# Fitting a nanobody to a DUF6193 protein

The surface this nanobody covers is a patchwork of loops, strands and helices, with aromatic side chains set among polar ones. It belongs to a DUF6193 family natural product biosynthesis protein from Streptomycetaceae.

Target sequence, possibly a single domain: MSDPLSQAWDFQLRAAADQDEYCRVPGRSWIPPILEDLVLAARNTPLSRYYPFTSHASLRFSTGPRWWLGDGEVLAHAIALVPEGHYLVHTQASPDRPPTVELETASAEEALARLAELASSSS

Starting nanobody: DVQLVESGGGSVQAGGSLRLSCAASGKTDSIDIMGWFRQAPGKEREGVAAGFRIIGRKYYADSVKGRFTVSLDNAENTVYLQMNSLKPEDTALYYCAAVSRDTSDPETNTYKVYWGQGTQVTVSS

Predicted complex (target, then binder):
């Protein structure tokens, strides 16, 4: 049995693995190949209740399966993948303003814990 | 699709400066990273500098830190590379690149890095 939330996580895990394979080859991208580990770890946190996706060099989350069709909203908090192999937790409360950096770390677990804390405070 | 148009390459003596420009056109709304790679004869292509549009961060190869500055004009979808204190080792074909990665809609799932044609930078002793 496969529900929309489980399907979204399965798809994004496969997409993350594909992105990491592409990014692992030198000279192809500035994005480090650390997305699959992040998605795997995220699925074991309270963030698993959200629909994951990658956009704008960041792992992002929405409250519904098709937010671009009006079904749900995208969380203001996200985790960017930056050179040096770091996760950068950031918040953009308004599209007119630059995001606030909440935390930069090499630890997927630390980044996810911070994002989960931010997400629970906002809702 | 996204098209990238580069300009600003050329020849200069060591110690000199050049400014590269790259304008993106087309479906540019999902582009988050713009920047520069370079490839010298006989070497692998390497990242030189990148601007992350959303987080506002800039990143540089160790070999160019303090000499090169990347900047983004988000309104014009244009990235610049100011190259100062140029060395013969900076001689290479410089490529503009733009990253657009969006997996929010499984049917339009796009992993794209767009590349310019390259502009030659030659630094003589």
């Amino acid at each position: 049995m496969s529900d929309p939330l489980s399907q979204a996580w399965d798809f994004q895990l496969r997409a993350a693995a594909d992105q990491d394979e592409y990014c692992r080859v030198p000279g192809r991208s500035w994005i480090p190949p650390i997305l699959e580990d992040l998605v795997l770890a995220a699925r074991n946190t309270p963030l698993s209740r959200y629909y994951p996706f990658t956009s704008h060099a960041s792992l992002r989350f929405s409250t519904g399966p098709r937010w671009w069709l009006g079904d749900g909203e995208v969380l203001a908090h996200a985790i960017a993948l930056v050179p040096e192999g770091h996760y950068l937790v950031h918040t953009q409360a308004s599209p007119d303003r630059p995001p606030t950096v909440e935390l930069e770390t090499a630890s997927a677990e630390e980044a996810l814990a911070r994002l989960a804390e931010l997400a629970s405070s906002s809702s | 699709d996204v098209q990238l148009v580069e300009s600003g390459g050329g020849s200069v003596q060591a110690g000199g400066s050049l400014r590269l420009s790259c304008a993106a056109s087309g479906k540019t709304d999902s582009i988050d990273i713009m920047g520069w790679f370079r490839q010298a004869p006989g070497k692998e292509r390497e990242g030189v500098a990148a601007g992350f549009r959303i987080i506002g961060r800039k990143y540089y190869a160790d070999s160019v830190k303090g000499r090169f500055t990347v900047s983004l004009d988000n309104a014009e979808n244009t990235v610049y590379l100011q190259m100062n204190s140029l060395k013969p080792e900076d001689t290479a074909l410089y490529y503009c690149a733009a990253v657009s990665r969006d997996t929010s809609d499984p049917e339009t799932n796009t992993y794209k890095v767009y590349w310019g044609q390259g502009t030659q930078v030659t630094v003589s002793s």

None of these binders has been made or assayed; all structures and outcomes are computed. Residues are numbered sequentially along each chain, not by an antibody scheme. Each variant is compared with the parent sequence, the best design so far, and every substitution is in the binder.

## 1. Asp32 to Val, Asp105 to Met

Asp32 in CDR1 rests against target His56, and Asp105 in CDR3 against target Trp68. Are these substitutions expected to increase affinity?

Result: No; a large decrease is expected. The variant has no reliably modelled pose, so contacts cannot explain the loss.

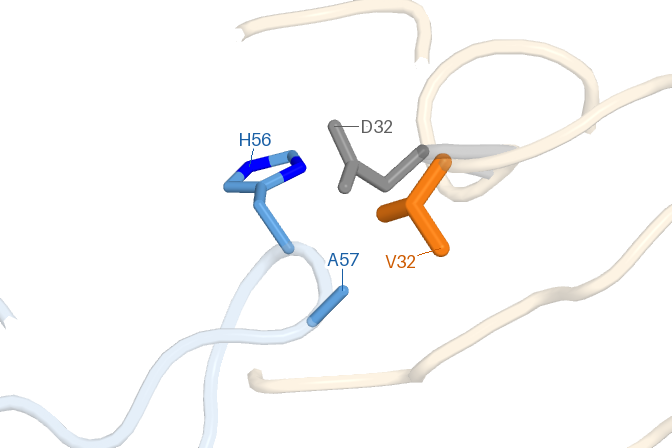
Asp32 to Val near target His56 and Ala57, with the old side chain gray, the new one orange and target residues blue. These views use one predicted model apiece and draw its polar contacts as dashes; the discussion ignores those that don't recur across predictions.

## 2. Phe52 to Leu, Tyr111 to Arg, Val113 to Leu

Phe52 in CDR2 meets target Ala57, Val82 and Pro83. In CDR3, Tyr111 touches target Gln19, and Val113 target Tyr22. Is there any binding benefit?

Result: None; the set is a serious predicted liability. No convincing complex emerges. Losing two aromatic rings may be responsible, but neither loss is tested alone.

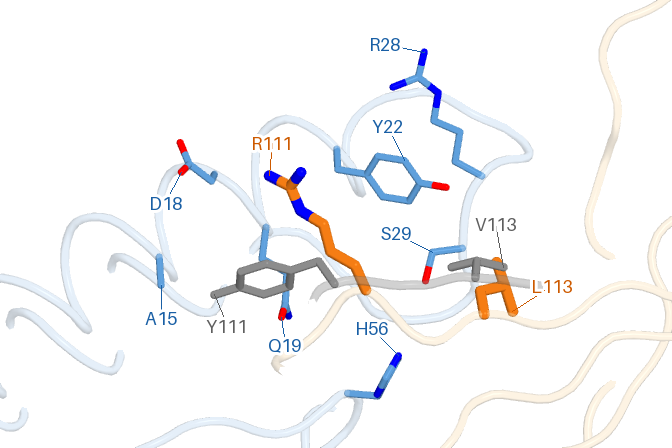
Tyr111 to Arg and Val113 to Leu near target Gln19, Tyr22 and Arg28.

## 3. Arg57 to Ala, Asp102 to Leu, Ser104 to Tyr

Arg57 in CDR2 touches target Leu88 and forms a salt bridge with target Glu104. In CDR3, Asp102 grazes target Thr54 and Ser55, while Ser104 meets target Phe53, Trp67 and Trp68. Do these substitutions improve binding?

Result: No, predicted binding is worse. The pose shifts: Ala57 meets target Val82, Leu102 has no lasting contact, and Tyr104 hydrogen-bonds to the backbone of target Thr54. Losing the salt bridge and framework contacts with target Gly27 and Ser29 probably outweighs the gains.

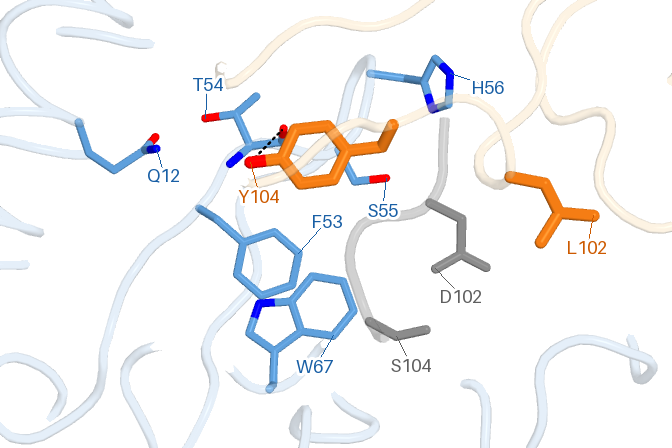
Ser104 to Tyr and Asp102 to Leu near target Phe53, Thr54 and Trp67, with the old binder overlaid on the new pose.

## 4. Arg53 to Ile, Arg101 to Glu

Arg53 in CDR2 has no consistent partner, and Arg101 in CDR3 only brushes target Gln19 and Thr54 to His56. Is this variant predicted to improve on the parent sequence?

Result: Yes, an improvement, and both substitutions are carried forward. Ile53 remains unengaged, while Glu101 lies against target Ser55 and hydrogen-bonds to the backbone of target His56. A shorter hydrogen-bond acceptor may suit this spot, though Ile53 could also contribute.

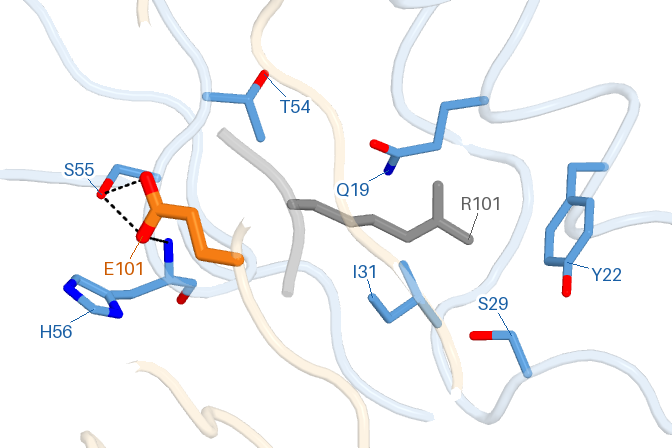
Arg101 to Glu beside target Ser55 and His56.

## 5. Ile54 to Ser, Glu107 to Thr, Thr108 to Ala

Ile54 in CDR2 contacts target His56. In CDR3, Glu107 meets target Trp68, and Thr108 grazes target Phe11. Would these substitutions strengthen the grip?

Result: No, predicted binding stays roughly where it was, and the parent sequence stands. Ser54 skims target His90 and Pro99, Thr107 still meets target Trp68, and Ala108 disengages. The old side chains may contribute little.

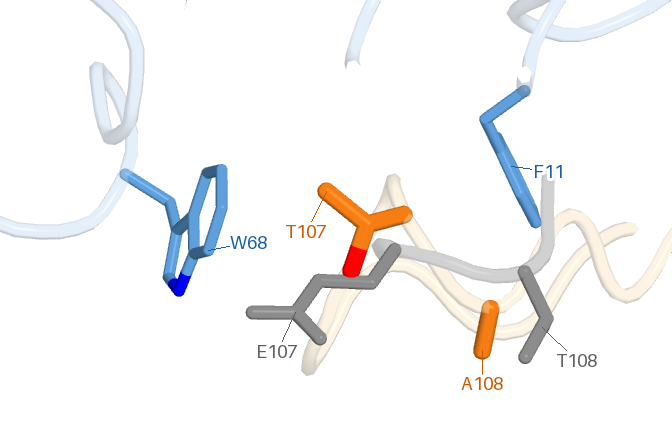
Glu107 to Thr and Thr108 to Ala near target Phe11 and Trp68.

## 6. Val99 to Ala, Thr108 to Pro, Val113 to Thr

In CDR3, Val99 sits against target Trp30. Thr108 lightly touches target Phe11, and Val113 target Tyr22 and Arg28. Is affinity expected to rise?

Result: No; little change is expected, and nothing is kept. Ala99 and Thr113 lose contact, while Pro108 nestles against target Phe53, Trp67 and Trp68. Gains and losses may cancel.

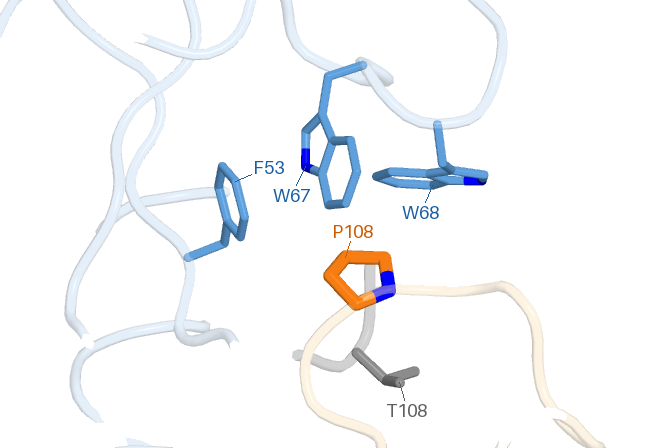
Thr108 to Pro near target Phe53, Trp67 and Trp68, with the old binder overlaid on the new pose.

## 7. Ile33 to Asp, Gly35 to Trp, Ile55 to Val

In CDR1, Ile33 contacts target Trp30 and Ile31, and Gly35 just reaches that tryptophan. Ile55 in CDR2 meets target Leu88 and His90. Does binding benefit?

Result: No, this is a major predicted liability. Val55 keeps its partners and Trp35 meets target Trp30, but Asp33 and binder Ala97 lose that ring. Added charge or crowding at a hydrophobic site are plausible causes.

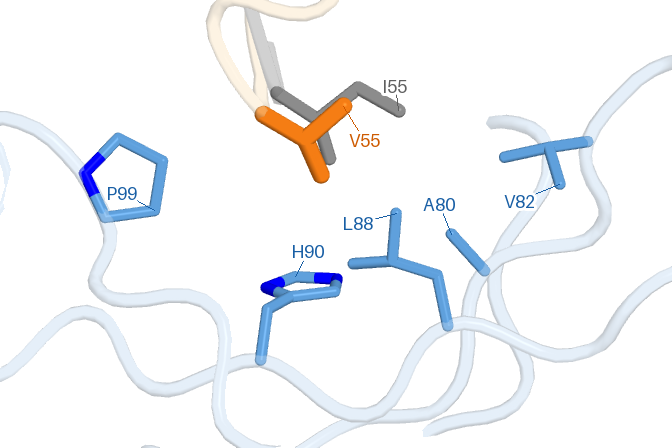
Ile55 to Val near target Leu88 and His90.

## 8. Phe52 to His, Tyr59 to Asn

Both CDR2 rings lie against target Val82 and Pro83, and Phe52 also reaches target Trp30. Does this pair improve binding?

Result: No, it makes predicted binding much worse. The binder cannot be placed with confidence. Smaller, more polar side chains probably cover this nonpolar patch poorly.

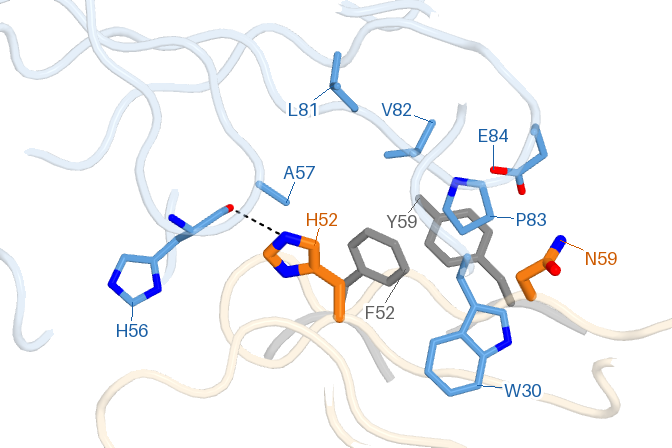
Tyr59 to Asn and Phe52 to His near target Trp30, Val82 and Pro83.

## 9. Ile54 to Val, Tyr111 to Ile

Ile54 touches target His56, while Tyr111 rests on target Gln19 and Tyr22. Is the variant predicted to beat the parent sequence?

Result: No, they are roughly equal, so the parent sequence stays. Both new residues keep the same partners, suggesting that smaller hydrophobic groups can supply this packing.

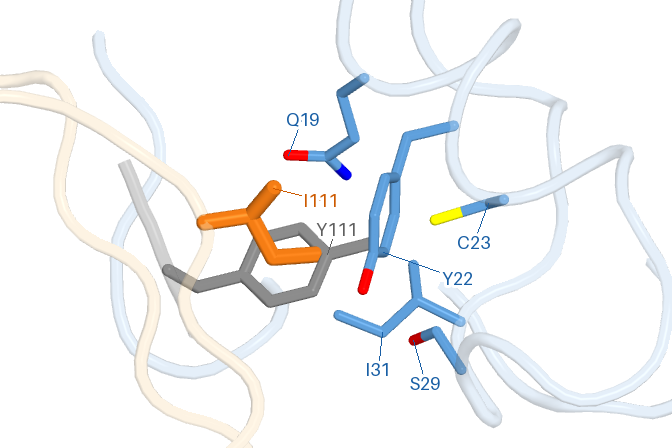
Tyr111 to Ile beside target Gln19 and Tyr22.

## 10. Asn109 to Ser, Tyr111 to Trp, Val113 to Ile

In CDR3, Asn109 hydrogen-bonds to target Gln12, Tyr111 meets target Gln19 and Tyr22, and Val113 skims target Tyr22 and Arg28. Would these substitutions tighten the grip?

Result: Yes, modelled binding strengthens, and all three are kept. Trp111 retains both partners, hydrogen-bonds to target Gln19 and reaches target His56. Ile113 meets target Ser29, while Ser109 only grazes target Thr54. The broad indole and its NH donor may help, though the credit cannot be divided.

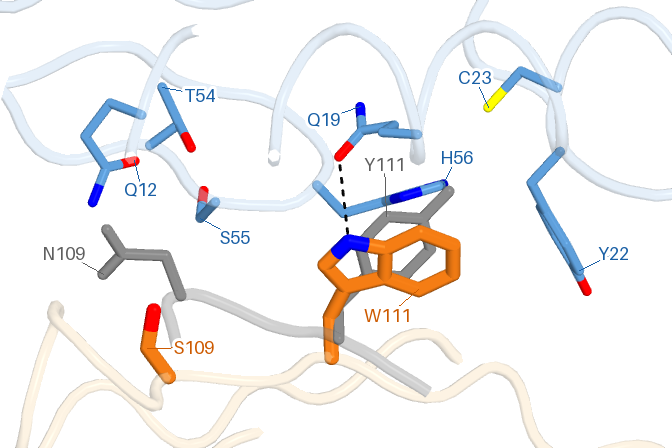
Tyr111 to Trp and Asn109 to Ser near target Gln12, Gln19, Tyr22 and His56.

## 11. Gly35 to Met, Phe52 to Lys, Arg57 to Ile

Gly35 brushes target Trp30, and Phe52 contacts target Ile31, Val82 and Pro83. Arg57 touches target Leu88 and pairs with target Glu104. Is higher affinity expected?

Result: No; a steep drop is expected. There is no dependable pose to inspect. Crowding, a charge on a nonpolar patch and removal of the salt bridge could each contribute.

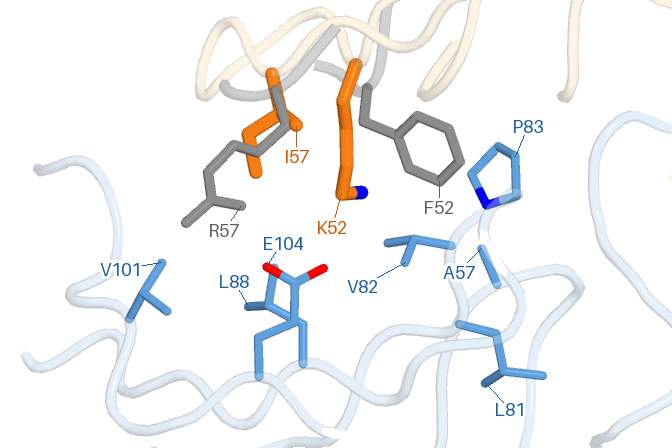
Phe52 to Lys and Arg57 to Ile near target Val82, Pro83 and Glu104, with the variant overlaid on the earlier pose.

## 12. Arg57 to Tyr, Trp111 to Tyr

Arg57 engages target Leu88 and Glu104, while Trp111 spans target Gln19, Tyr22 and His56. Is there any benefit from two tyrosines?

Result: None; they are a large predicted liability. Tyr57 meets target Val82, Pro83 and Leu88 and hydrogen-bonds to target Glu84. Tyr111 bonds to the backbone of target Ala57. These contacts apparently cannot replace the salt bridge and the indole's interactions.

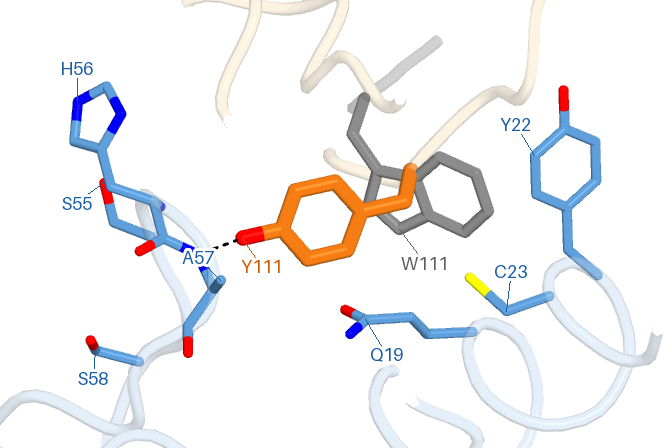
Trp111 to Tyr near target Gln19, Tyr22, His56 and Ala57.

## 13. Ile54 to Val, Gly56 to Trp

In CDR2, Ile54 just reaches target Pro99, and Gly56 has no regular contact. Do these substitutions improve binding?

Result: Yes, predicted binding improves, and both enter the parent sequence. Trp56 lies along the target loop from Asp96 to Pro99, while Val54 skims target Gln92 and Pro99. The added ring surface is the likelier cause, since Val54 also appears in neutral variant 9, but Trp56 is never tested alone.

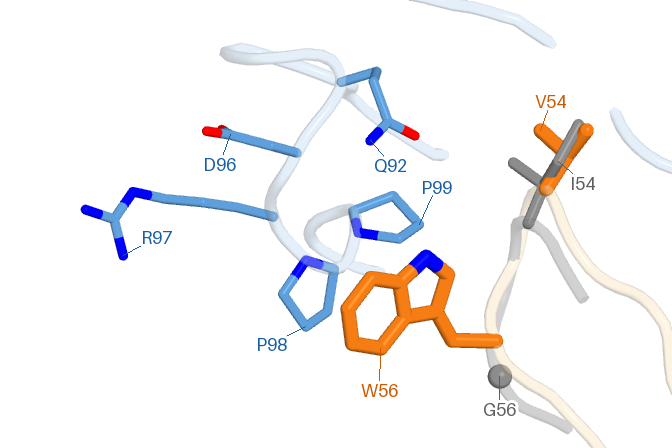
Gly56 to Trp and Ile54 to Val near target Gln92 and the Asp96 to Pro99 loop.

## 14. Asp105 to Glu, Pro106 to Tyr

In CDR3, Asp105 grazes target Trp68. Pro106 meets target Phe53, Trp67 and Trp68, and its backbone hydrogen-bonds to target Gln12. Is this variant predicted to be an improvement?

Result: No, it is roughly equal and is not kept. Neither new residue holds a steady contact, and the contacts do not explain why that costs so little.

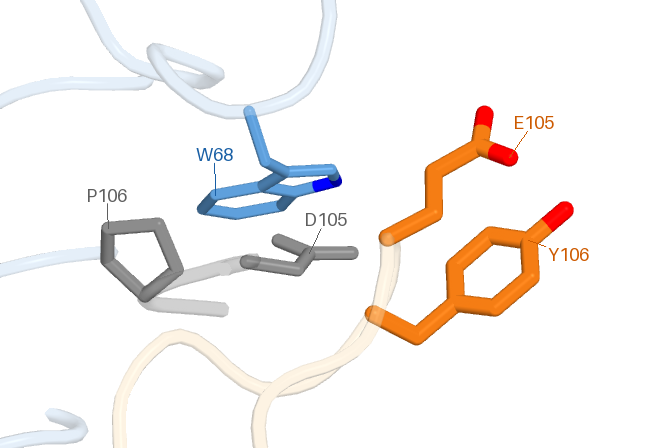
Pro106 to Tyr and Asp105 to Glu near target Trp68, with the old binder overlaid on the new pose.

## 15. Ala50 to Pro, Asp105 to Arg

Ala50 in CDR2 sits against target Trp30, and Asp105 brushes target Trp68. Would this pair strengthen the grip?

Result: No, it greatly weakens the predicted grip. Arg105 meets target Trp68, but the pose shifts: Pro50 scarcely reaches target Trp30, and binder Ile33 loses it. Proline may distort the backbone beside this ring, although arginine could share the blame.

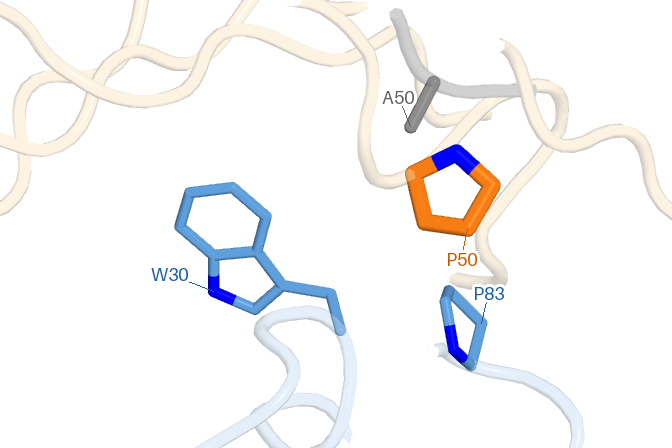
Ala50 to Pro near target Trp30 and Pro83.

## What this target wants from a binder

The best design is variant 13, predicted to bind far better than the start: DVQLVESGGGSVQAGGSLRLSCAASGKTDSIDIMGWFRQAPGKEREGVAAGFIVIWRKYYADSVKGRFTVSLDNAENTVYLQMNSLKPEDTALYYCAAVSEDTSDPETSTWKIYWGQGTQVTVSS

It carries Ile53, Val54, Trp56, Glu101, Ser109, Trp111 and Ile113.

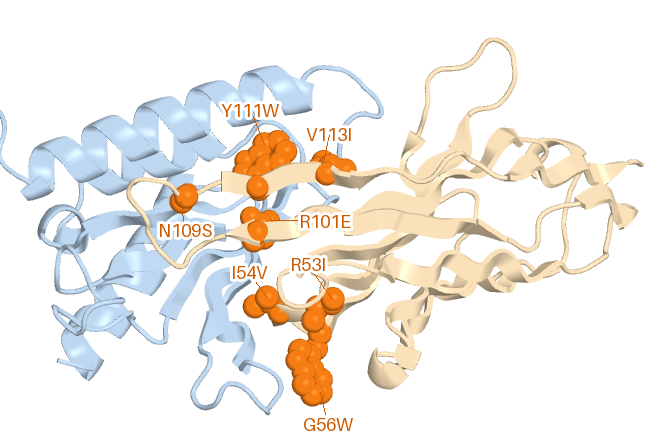
The final complex, with the target pale blue, the binder pale orange and side chains that differ from the start as orange spheres.

The predictions favor a hydrophobic cradle for target Trp30, formed by binder Ile33, Phe37, Val99 and the small Ala50 and Ala97. They also favor aromatic rings at binder positions 52 and 59 around target Pro83, an aliphatic residue at 55, and Arg57 opposite target Glu104.

Around this core, predicted gains accompany a hydrogen-bond acceptor at binder position 101 and tryptophans at 111 and 56, each introduced with other substitutions. Binder positions 54 and 106 to 108 appear tolerant. The changes to avoid, judging from these combinations, are charge, bulk or proline in the cradle, replacement of Phe52, and loss of the Arg57 salt bridge.